User: How can a nanobody grip a site where greasy tryptophan rings lie among charged glutamates and polar backbone groups? The target is a bacterial variant SH3 domain protein.

Target sequence: MKTWKAITSHTTAYKNPIQLSKGEIVKLGNLAPEENWKDWIWAENDNQLGGWVPVQIIENLEDGKQALILENYSAKELDITKDELVIKIKSLNGWSWVRKISNNDEGWLPDEVLEIDINI

Starting nanobody: QLQLVESGGGLVQAGGSMRLSCAASGSISGYPMGWHRQAPGKQRELVAAIYGDYTNYDDSVKGRFTISRDNTKNTVYLQMNSLKVEDTAVYYCARLWGPSFSREYWGQGTQVTVSS

Predicted starting complex, target first:
């Protein structure tokens, strides 16, 4: 087991991250236009929420406008302060889904916010 | 590098209206765009976001503010109606990315002052 430490703060001002369930059909937008943030695509659910999802968790439908969601996904990002400790659960496309050790809160963080904790 | 320049701020009486503009130096097509504001001594907060036909608003501005964009002019707008003194802030346009928009790229802002 490896513990990671936040080397800077991360916060988001957005309160309604998209939540998706396996088997759900979503409306697609475009791939993220930045080459260094590729493999994320815009999706909108039935509740008028939109957000970015990793291309690994979708299967495009024949109409080119919709996709099947292949696994549960939350776009929630984790609020964290410098020196807080986390466990990485999975990593996709330059981001990691982590769990905060102090309270078990979970969410995405960009990989550059984290370094391996060499202490205890 | 993308540059975002906000304009249209100024002094306005409570109950009045104002329209902010955000000019981008390059294409903003394909990105969610947003307006944030920061009042003195407070944290910057996202008040409106737009991507295509998708829009989302902070509860404090719903029904009063409208975000829109013109991708052919690389411009984002914020129409603010029924302004209140508590809307006084520096308003920033931002390009938003990250799973829930934490990755922000923004300009220097435009001051909006609402007088009673």
């Amino acid at each position: 087991m490896k513990t990671w430490k936040a080397i800077t703060s991360h916060t988001t001002a957005y309160k309604n991250p998209i939540q998706l369930s396996k088997g759900e059909i979503v409306k697609l937008g475009n791939l993220a236009p930045e080459e260094n943030w590729k493999d994320w695509i815009w999706a909108e659910n039935d509740n008028q929420l939109g957000g970015w999802v990793p291309v690994q968790i979708i299967e495009n439908l024949e109409d080119g406008k919709q996709a099947l969601i292949l696994e549960n996904y939350s776009a929630k990002e984790l609020d964290i302060t410098k020196d807080e400790l986390v466990i990485k659960i999975k990593s996709l496309n330059g981001w990691s889904w982590v769990r905060k050790i102090s309270n078990n809160d979970e969410g995405w963080l960009p990989d550059e916010v984290l370094e391996i904790d060499i202490n205890i | 590098q993308l540059q975002l320049v906000e304009s249209g701020g100024g002094l306005v009486q409570a109950g009045g209206s104002m329209r902010l503009s955000c000019a981008a130096s390059g294409s903003i097509s394909g990105y969610p765009m947003g307006w944030h504001r920061q009042a003195p001594g407070k944290q910057r907060e996202l008040v409106a976001a737009i991507y295509g036909d998708y829009t989302n608003y902070d509860d404090s501005v719903k029904g009063r503010f409208t975000i829109s964009r013109d991708n052919t002019k690389n411009t984002v707008y914020l129409q603010m109606n029924s302004l209140k003194v508590e809307d006084t802030a520096v308003y920033y346009c931002a390009r938003l990315w990250g799973p829930s928009f934490s990755r922000e790229y923004w300009g220097q802002g435009t001051q909006v002052t609402v007088s009673s």

Model: It has to cover the rings while giving buried polar groups partners to replace water. All structures and binding effects here are computed, not measured. Numbering runs sequentially along each chain, with no antibody scheme. Each round makes substitutions in the running best, initially the starting nanobody.

User: Binder Y31, in CDR1, rests against target P33 and E34 and hydrogen-bonds to E34. Is Y31L deleterious to binding?

Model: Yes, it is predicted to be deleterious. Leucine only grazes P33 and cannot bond to the glutamate, so the missing ring and hydroxyl probably explain the loss.

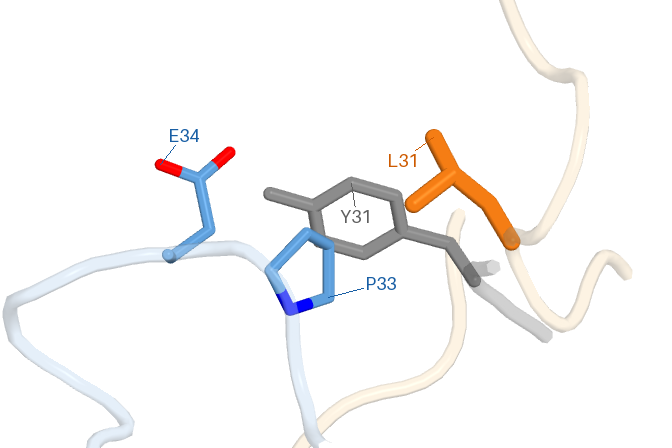
Y31L beside target P33 and E34, with the old side chain gray, the new one orange and target residues blue. Only one of the repeated predictions is pictured each time, with dashes for its possible hydrogen bonds; the text goes by what most predictions agree on, which may be fewer bonds.

User: Binder Y51, in CDR2, touches target W42 and bonds to the N30 backbone. Assess whether Y31V/Y51L, replacing both tyrosines, is likely to gain or lose affinity.

Model: It is predicted to lose affinity. V31 hardly reaches target P33, while L51 still meets W42. Both hydroxyl bonds disappear, a plausible cause, though the blame cannot be divided.

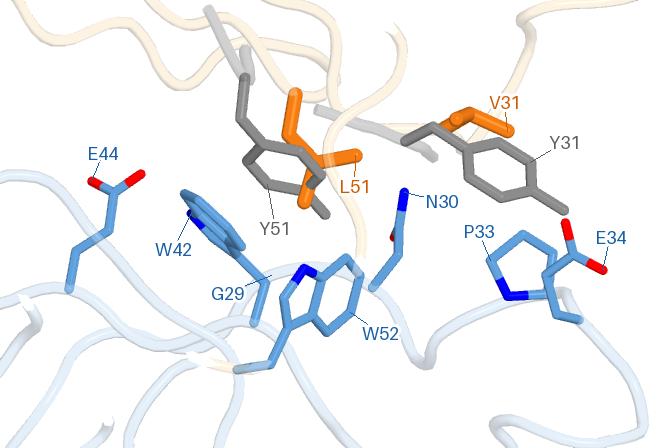
Y31V/Y51L with target N30, P33, E34 and W42.

User: In CDR3, S100 bonds to target T12, A75 and E77, while R103 touches target W95 and forms a salt bridge with E112. Verdict on S100H/R103N?

Model: Detrimental, as modelled. H100 touches target Y14, P17 and E77 but loses serine's side-chain bonds to the target backbone, and N103 finds no lasting partner. Either loss could be responsible.

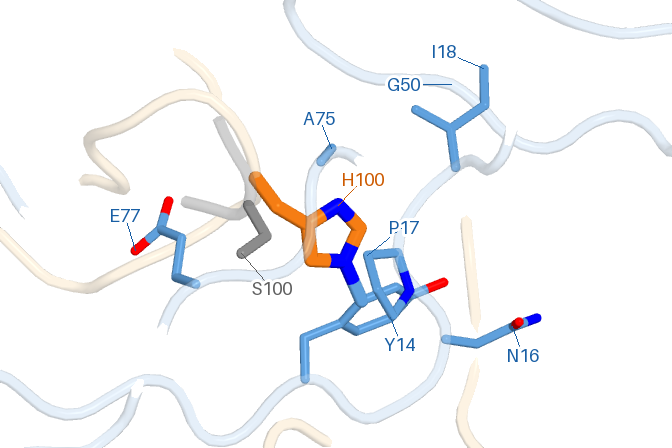
S100H among target Y14, P17, A75 and E77.

User: Binder P32 lies against target W42 and W52; binder S102 bonds to target H10 and E77. Is P32F/S102G an upgrade or a downgrade?

Model: A large predicted downgrade, with no reliable bound arrangement. Phenylalanine may crowd the tryptophans and glycine removes a bonding hydroxyl, but there are no dependable contacts to check either idea.

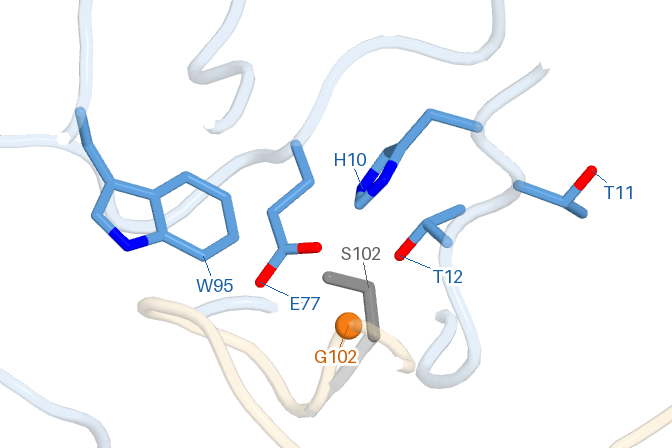
S102G near target H10, T12 and E77.

User: N56Y/S102L replaces that same serine and binder N56, which leans on target Y14. Gain, loss or no change?

Model: A large computed loss, again without a trustworthy pose. Leucine cannot supply serine's hydrogen bonds, and both replacements add bulk that may not fit.

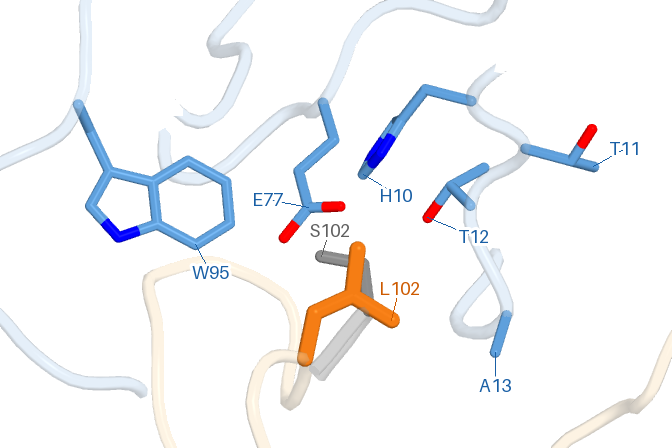
S102L near target H10, T12 and E77.

User: Binder P99 nestles among target W40, A75, E77, W95 and W108. Does binding survive P99M/R103N intact, with the arginine facing target E112 also replaced?

Model: No, it is predicted to weaken. Methionine reaches the same neighbors, but N103 makes no stable contact. The lost salt bridge or the loss of proline's rigidity could account for it. The starting nanobody remains the running best.

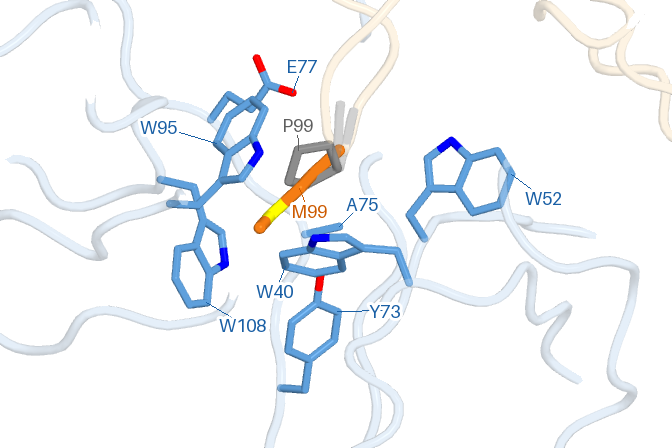
P99M among target W40, E77, W95 and W108.

User: Binder Y54 bonds to target Y14 and covers W42, E44, Q48, L49 and G50. Binder W97 touches target W37. Is Y54V/W97F deleterious?

Model: No, it is predicted to be advantageous and becomes the running best. F97 meets target A32 and W52 as well as W37, whereas V54 only brushes Q48 and L49, and binder Y31 loses its bond to E34. The smaller ring at 97 may fit well enough to outweigh those losses, but neither substitution is tested alone.

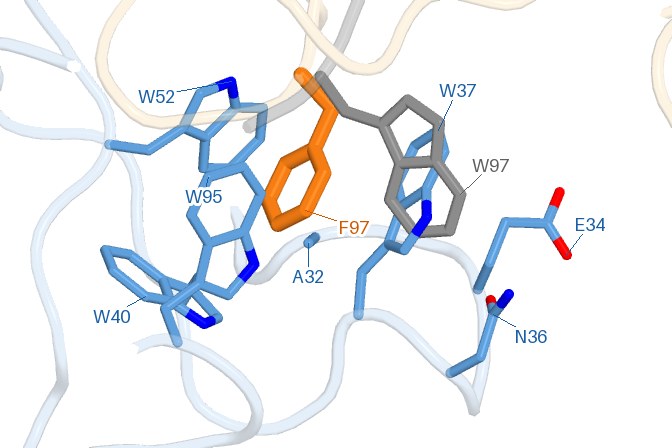
W97F among target A32, W37 and W52.

User: Assess whether P32W, replacing the proline against target W42 and W52, is likely to gain or lose affinity.

Model: It is expected to lose a great deal, and no convincing complex emerges. This time the cost belongs to position 32 alone, where an indole is probably too large.

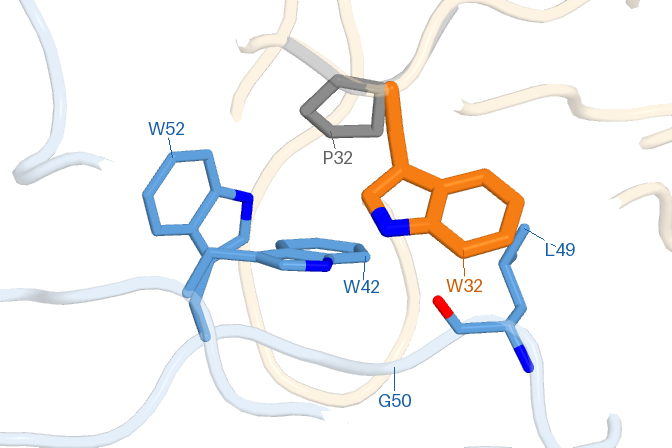
P32W laid onto the earlier design's pose, beside target W42 and W52.

User: Binder V54 skims target Q48 and L49; binder R103 touches target W95 and P110 and pairs with E112. Verdict on V54W/R103Y?

Model: Beneficial in the prediction, and both carry forward. W54 spreads over target W42, E44, L49 and G50 and bonds to the Q48 backbone. Y103 keeps arginine's packing partners and hydrogen-bonds to E112, so a positive charge seems dispensable there. Binder Y31 also regains its bond to target E34. Restored coverage at 54 plausibly helps, though the credit belongs to the pair.

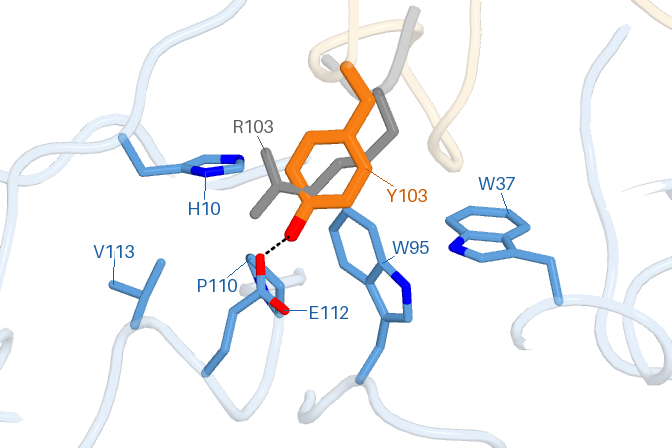
R103Y beside target W95, P110 and E112.

User: Binder N56 now touches target Y14 and bonds to N16, and binder P32 still meets target W42 and W52. Is P32F/N56I an upgrade or a downgrade?

Model: A steep computed downgrade, with no credible docking. Isoleucine may contribute, but every variant with an aromatic residue at 32 has fared this way, which suggests crowding.

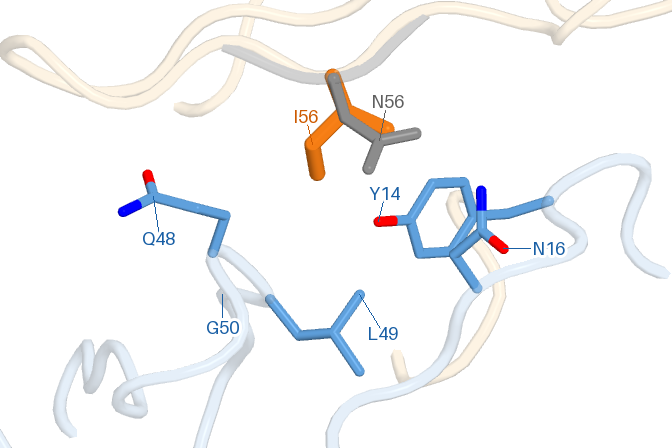
N56I laid onto the earlier design's pose, near target Y14 and N16.

User: Gain, loss or no change from P32L, against those same target tryptophans?

Model: A large predicted gain, and L32 joins the running best. It still touches W42 and W52, while binder framework residue R44 gains hydrogen bonds to target T11. Leucine may fill the space more snugly than proline without an aromatic ring's bulk, although its unchanged partners do not explain the size of the gain.

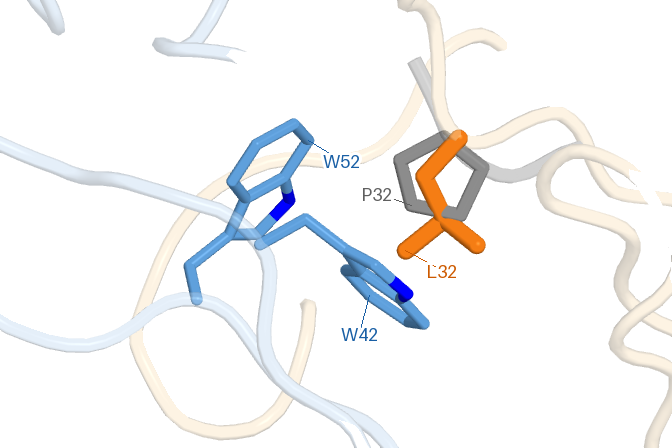
P32L against target W42 and W52.

User: Binder G30 lightly touches target N30, P33 and W52, next to binder Y31 on target P33 and E34. Does binding survive G30L/Y31T intact?

Model: No, modelled binding weakens. L30 rests on target N30 and T31 keeps P33, but the E34 contact goes, as do binder R44's bonds to target T11. Every replacement of Y31 has given up E34, a likely common cost.

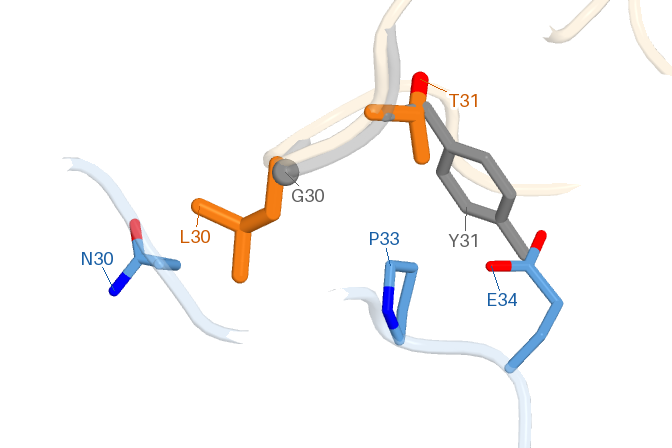
G30L/Y31T beside target N30, P33 and E34.

User: Binder F101 sits among target Y14, W42, G51 and W52, and binder S102 bonds to target H10 and E77. Is F101S/S102H deleterious?

Model: Yes, severely so in the prediction. S101 offers only a backbone bond to target E77, while H102 keeps H10 and reaches P110 but loses E77. Emptying the aromatic pocket is a likely cause, though the histidine may add to it.

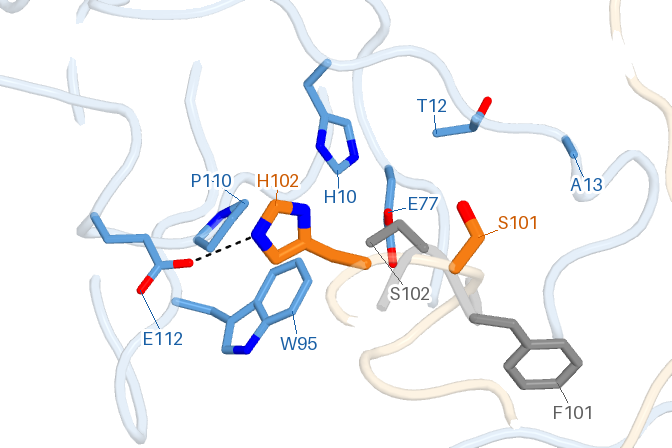
F101S/S102H with target H10, E77 and P110.

User: Assess whether N56G, removing the side chain that leans on target Y14, is likely to gain or lose affinity.

Model: It is predicted to lose affinity. Glycine scarcely contacts Y14, and binder R44 lets go of target T11 and A13. Asparagine probably supplies useful packing, and glycine may also loosen the backbone.

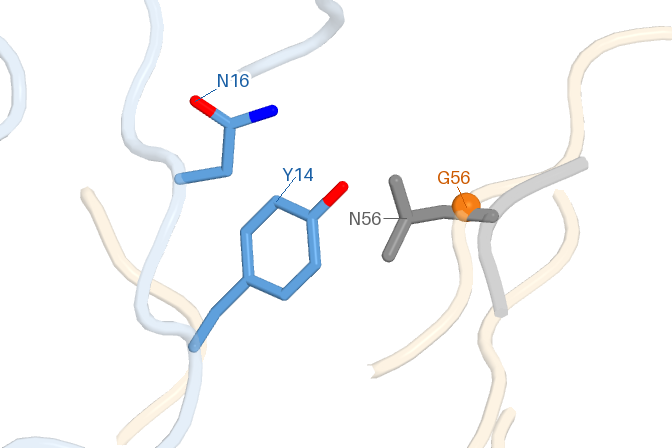
N56G near target Y14 and N16.

User: Binder S100 bonds through its backbone to target T12 and E77, and through its hydroxyl to the A75 and E77 backbone. Verdict on S100T?

Model: Strongly detrimental, as computed. Threonine touches target P17, A75, K76 and E77 and bonds to E77, but the backbone network is gone. Its extra methyl probably keeps the loop from seating as it does with serine, so even a conservative substitution can be costly.

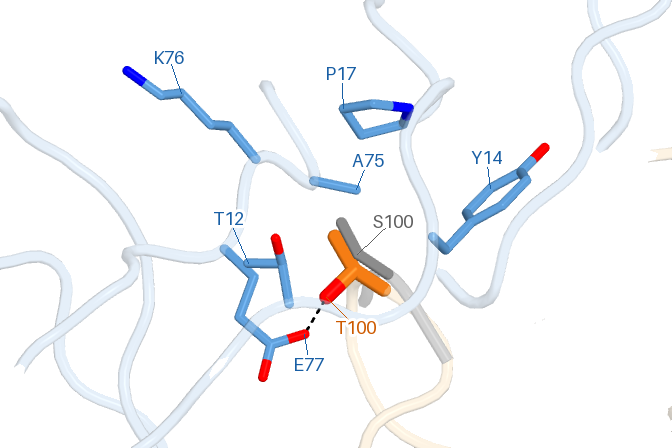
S100T among target T12, P17, A75 and E77.

User: Binder L32 lies on target W42 and W52. Is L32V an upgrade or a downgrade?

Model: A predicted downgrade. Valine touches both rings, but binder R44 loses target T11 and A13. The shorter side chain may fill the space less well and shift how the nanobody sits.

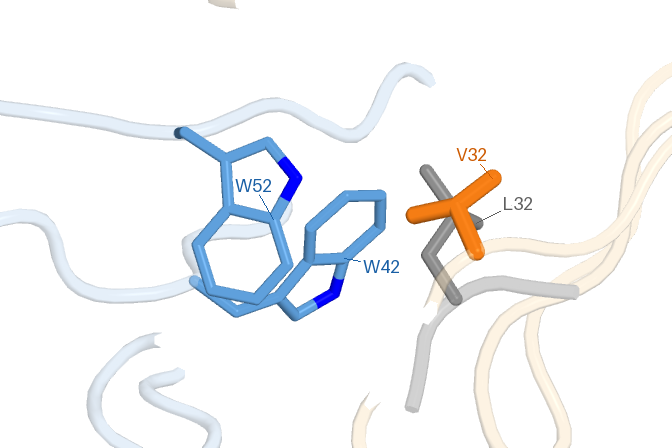
L32V against target W42 and W52.

User: Binder F97 contacts target A32, P33, E34, W37 and W52. Gain, loss or no change from F97Y?

Model: Essentially no change is predicted, so F97 stays. Tyrosine keeps those neighbors and adds a hydrogen bond to E34, which perhaps only repays the cost of taking both groups out of water.

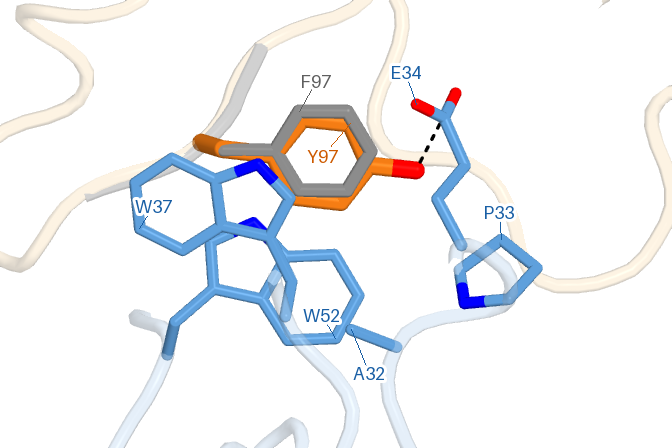
F97Y among target A32, E34, W37 and W52.

User: Binder F101 occupies its aromatic pocket, and binder Y103 touches target W37, W95 and P110 and bonds to E112. Does binding survive F101Y/Y103F intact?

Model: No, it weakens sharply in the model. Y101 keeps target Y14, W42 and W52 and bonds to the G50 backbone, while F103 loses W37 and E112. The pocket may accommodate a hydroxyl poorly, the hydroxyl at 103 may matter, or both.

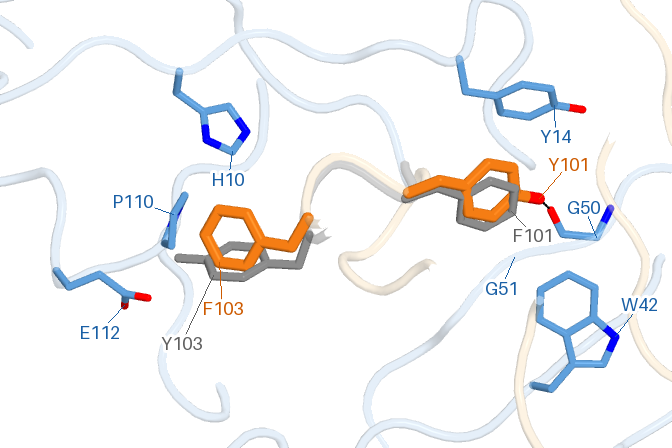
F101Y/Y103F with target Y14, W42, G50, P110 and E112.

User: Is F101T/S102N deleterious? It replaces the binder's pocket phenylalanine and the serine bonded to target H10 and E77.

Model: Yes, the predicted loss is large. T101 leaves the pocket for target T11 and T12, and N102 makes only glancing contacts around H10 and P110. Losing ring packing and serine's bonds together probably unseats the loop.

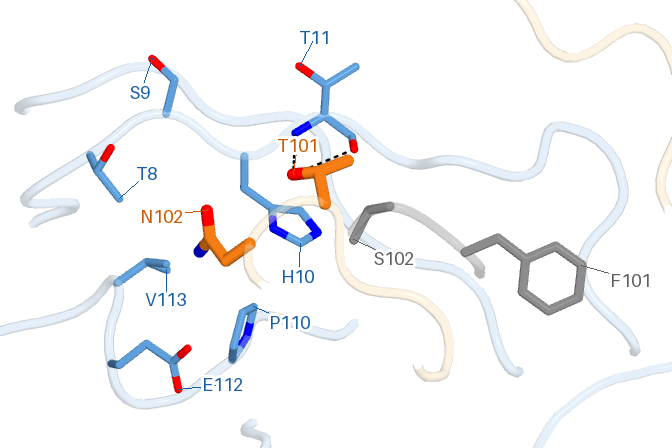
F101T/S102N near target H10, T11 and P110, with the old binder laid onto the new pose.

User: Which design is best overall, and what does this target want from a binder?

Model: The best carries P32L/Y54W/W97F/R103Y. It has a confidently modelled interface and is predicted to bind far better than the start.

Its sequence: QLQLVESGGGLVQAGGSMRLSCAASGSISGYLMGWHRQAPGKQRELVAAIYGDWTNYDDSVKGRFTISRDNTKNTVYLQMNSLKVEDTAVYYCARLFGPSFSYEYWGQGTQVTVSS

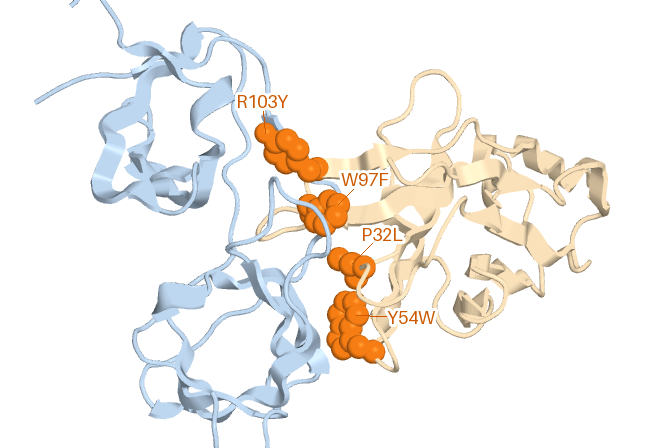
The final complex, with the target pale blue, the binder pale orange and side chains that differ from the start as orange spheres.

The predictions favor carefully sized nonpolar side chains against the target's tryptophans: leucine at binder position 32 and phenylalanine at 101 on W42 and W52, and phenylalanine or tyrosine at 97 beside W37. In CDR3 they favor keeping P99 in its tryptophan-lined hollow and small serines at 100 and 102, bonding around target E77.

Around that core they favor aromatics that both pack and hydrogen-bond: binder Y31 to target E34, Y51 to the N30 backbone, W54 to the Q48 backbone and Y103 to E112. Binder N56 is worth keeping against target Y14. Single substitutions support the choices at 31, 32, 56 and 100, and the tolerance for tyrosine at 97; the rest are inferred from pairs. The salt bridges from binder D58 and R95 to target K15 and E34 remain untested.

The predictions disfavor aromatics at 32, extra bulk at 100 or 102, small polar residues at 101 or 103, and shorter side chains at 31. An added hydrogen bond alone is no reason to expect tighter binding.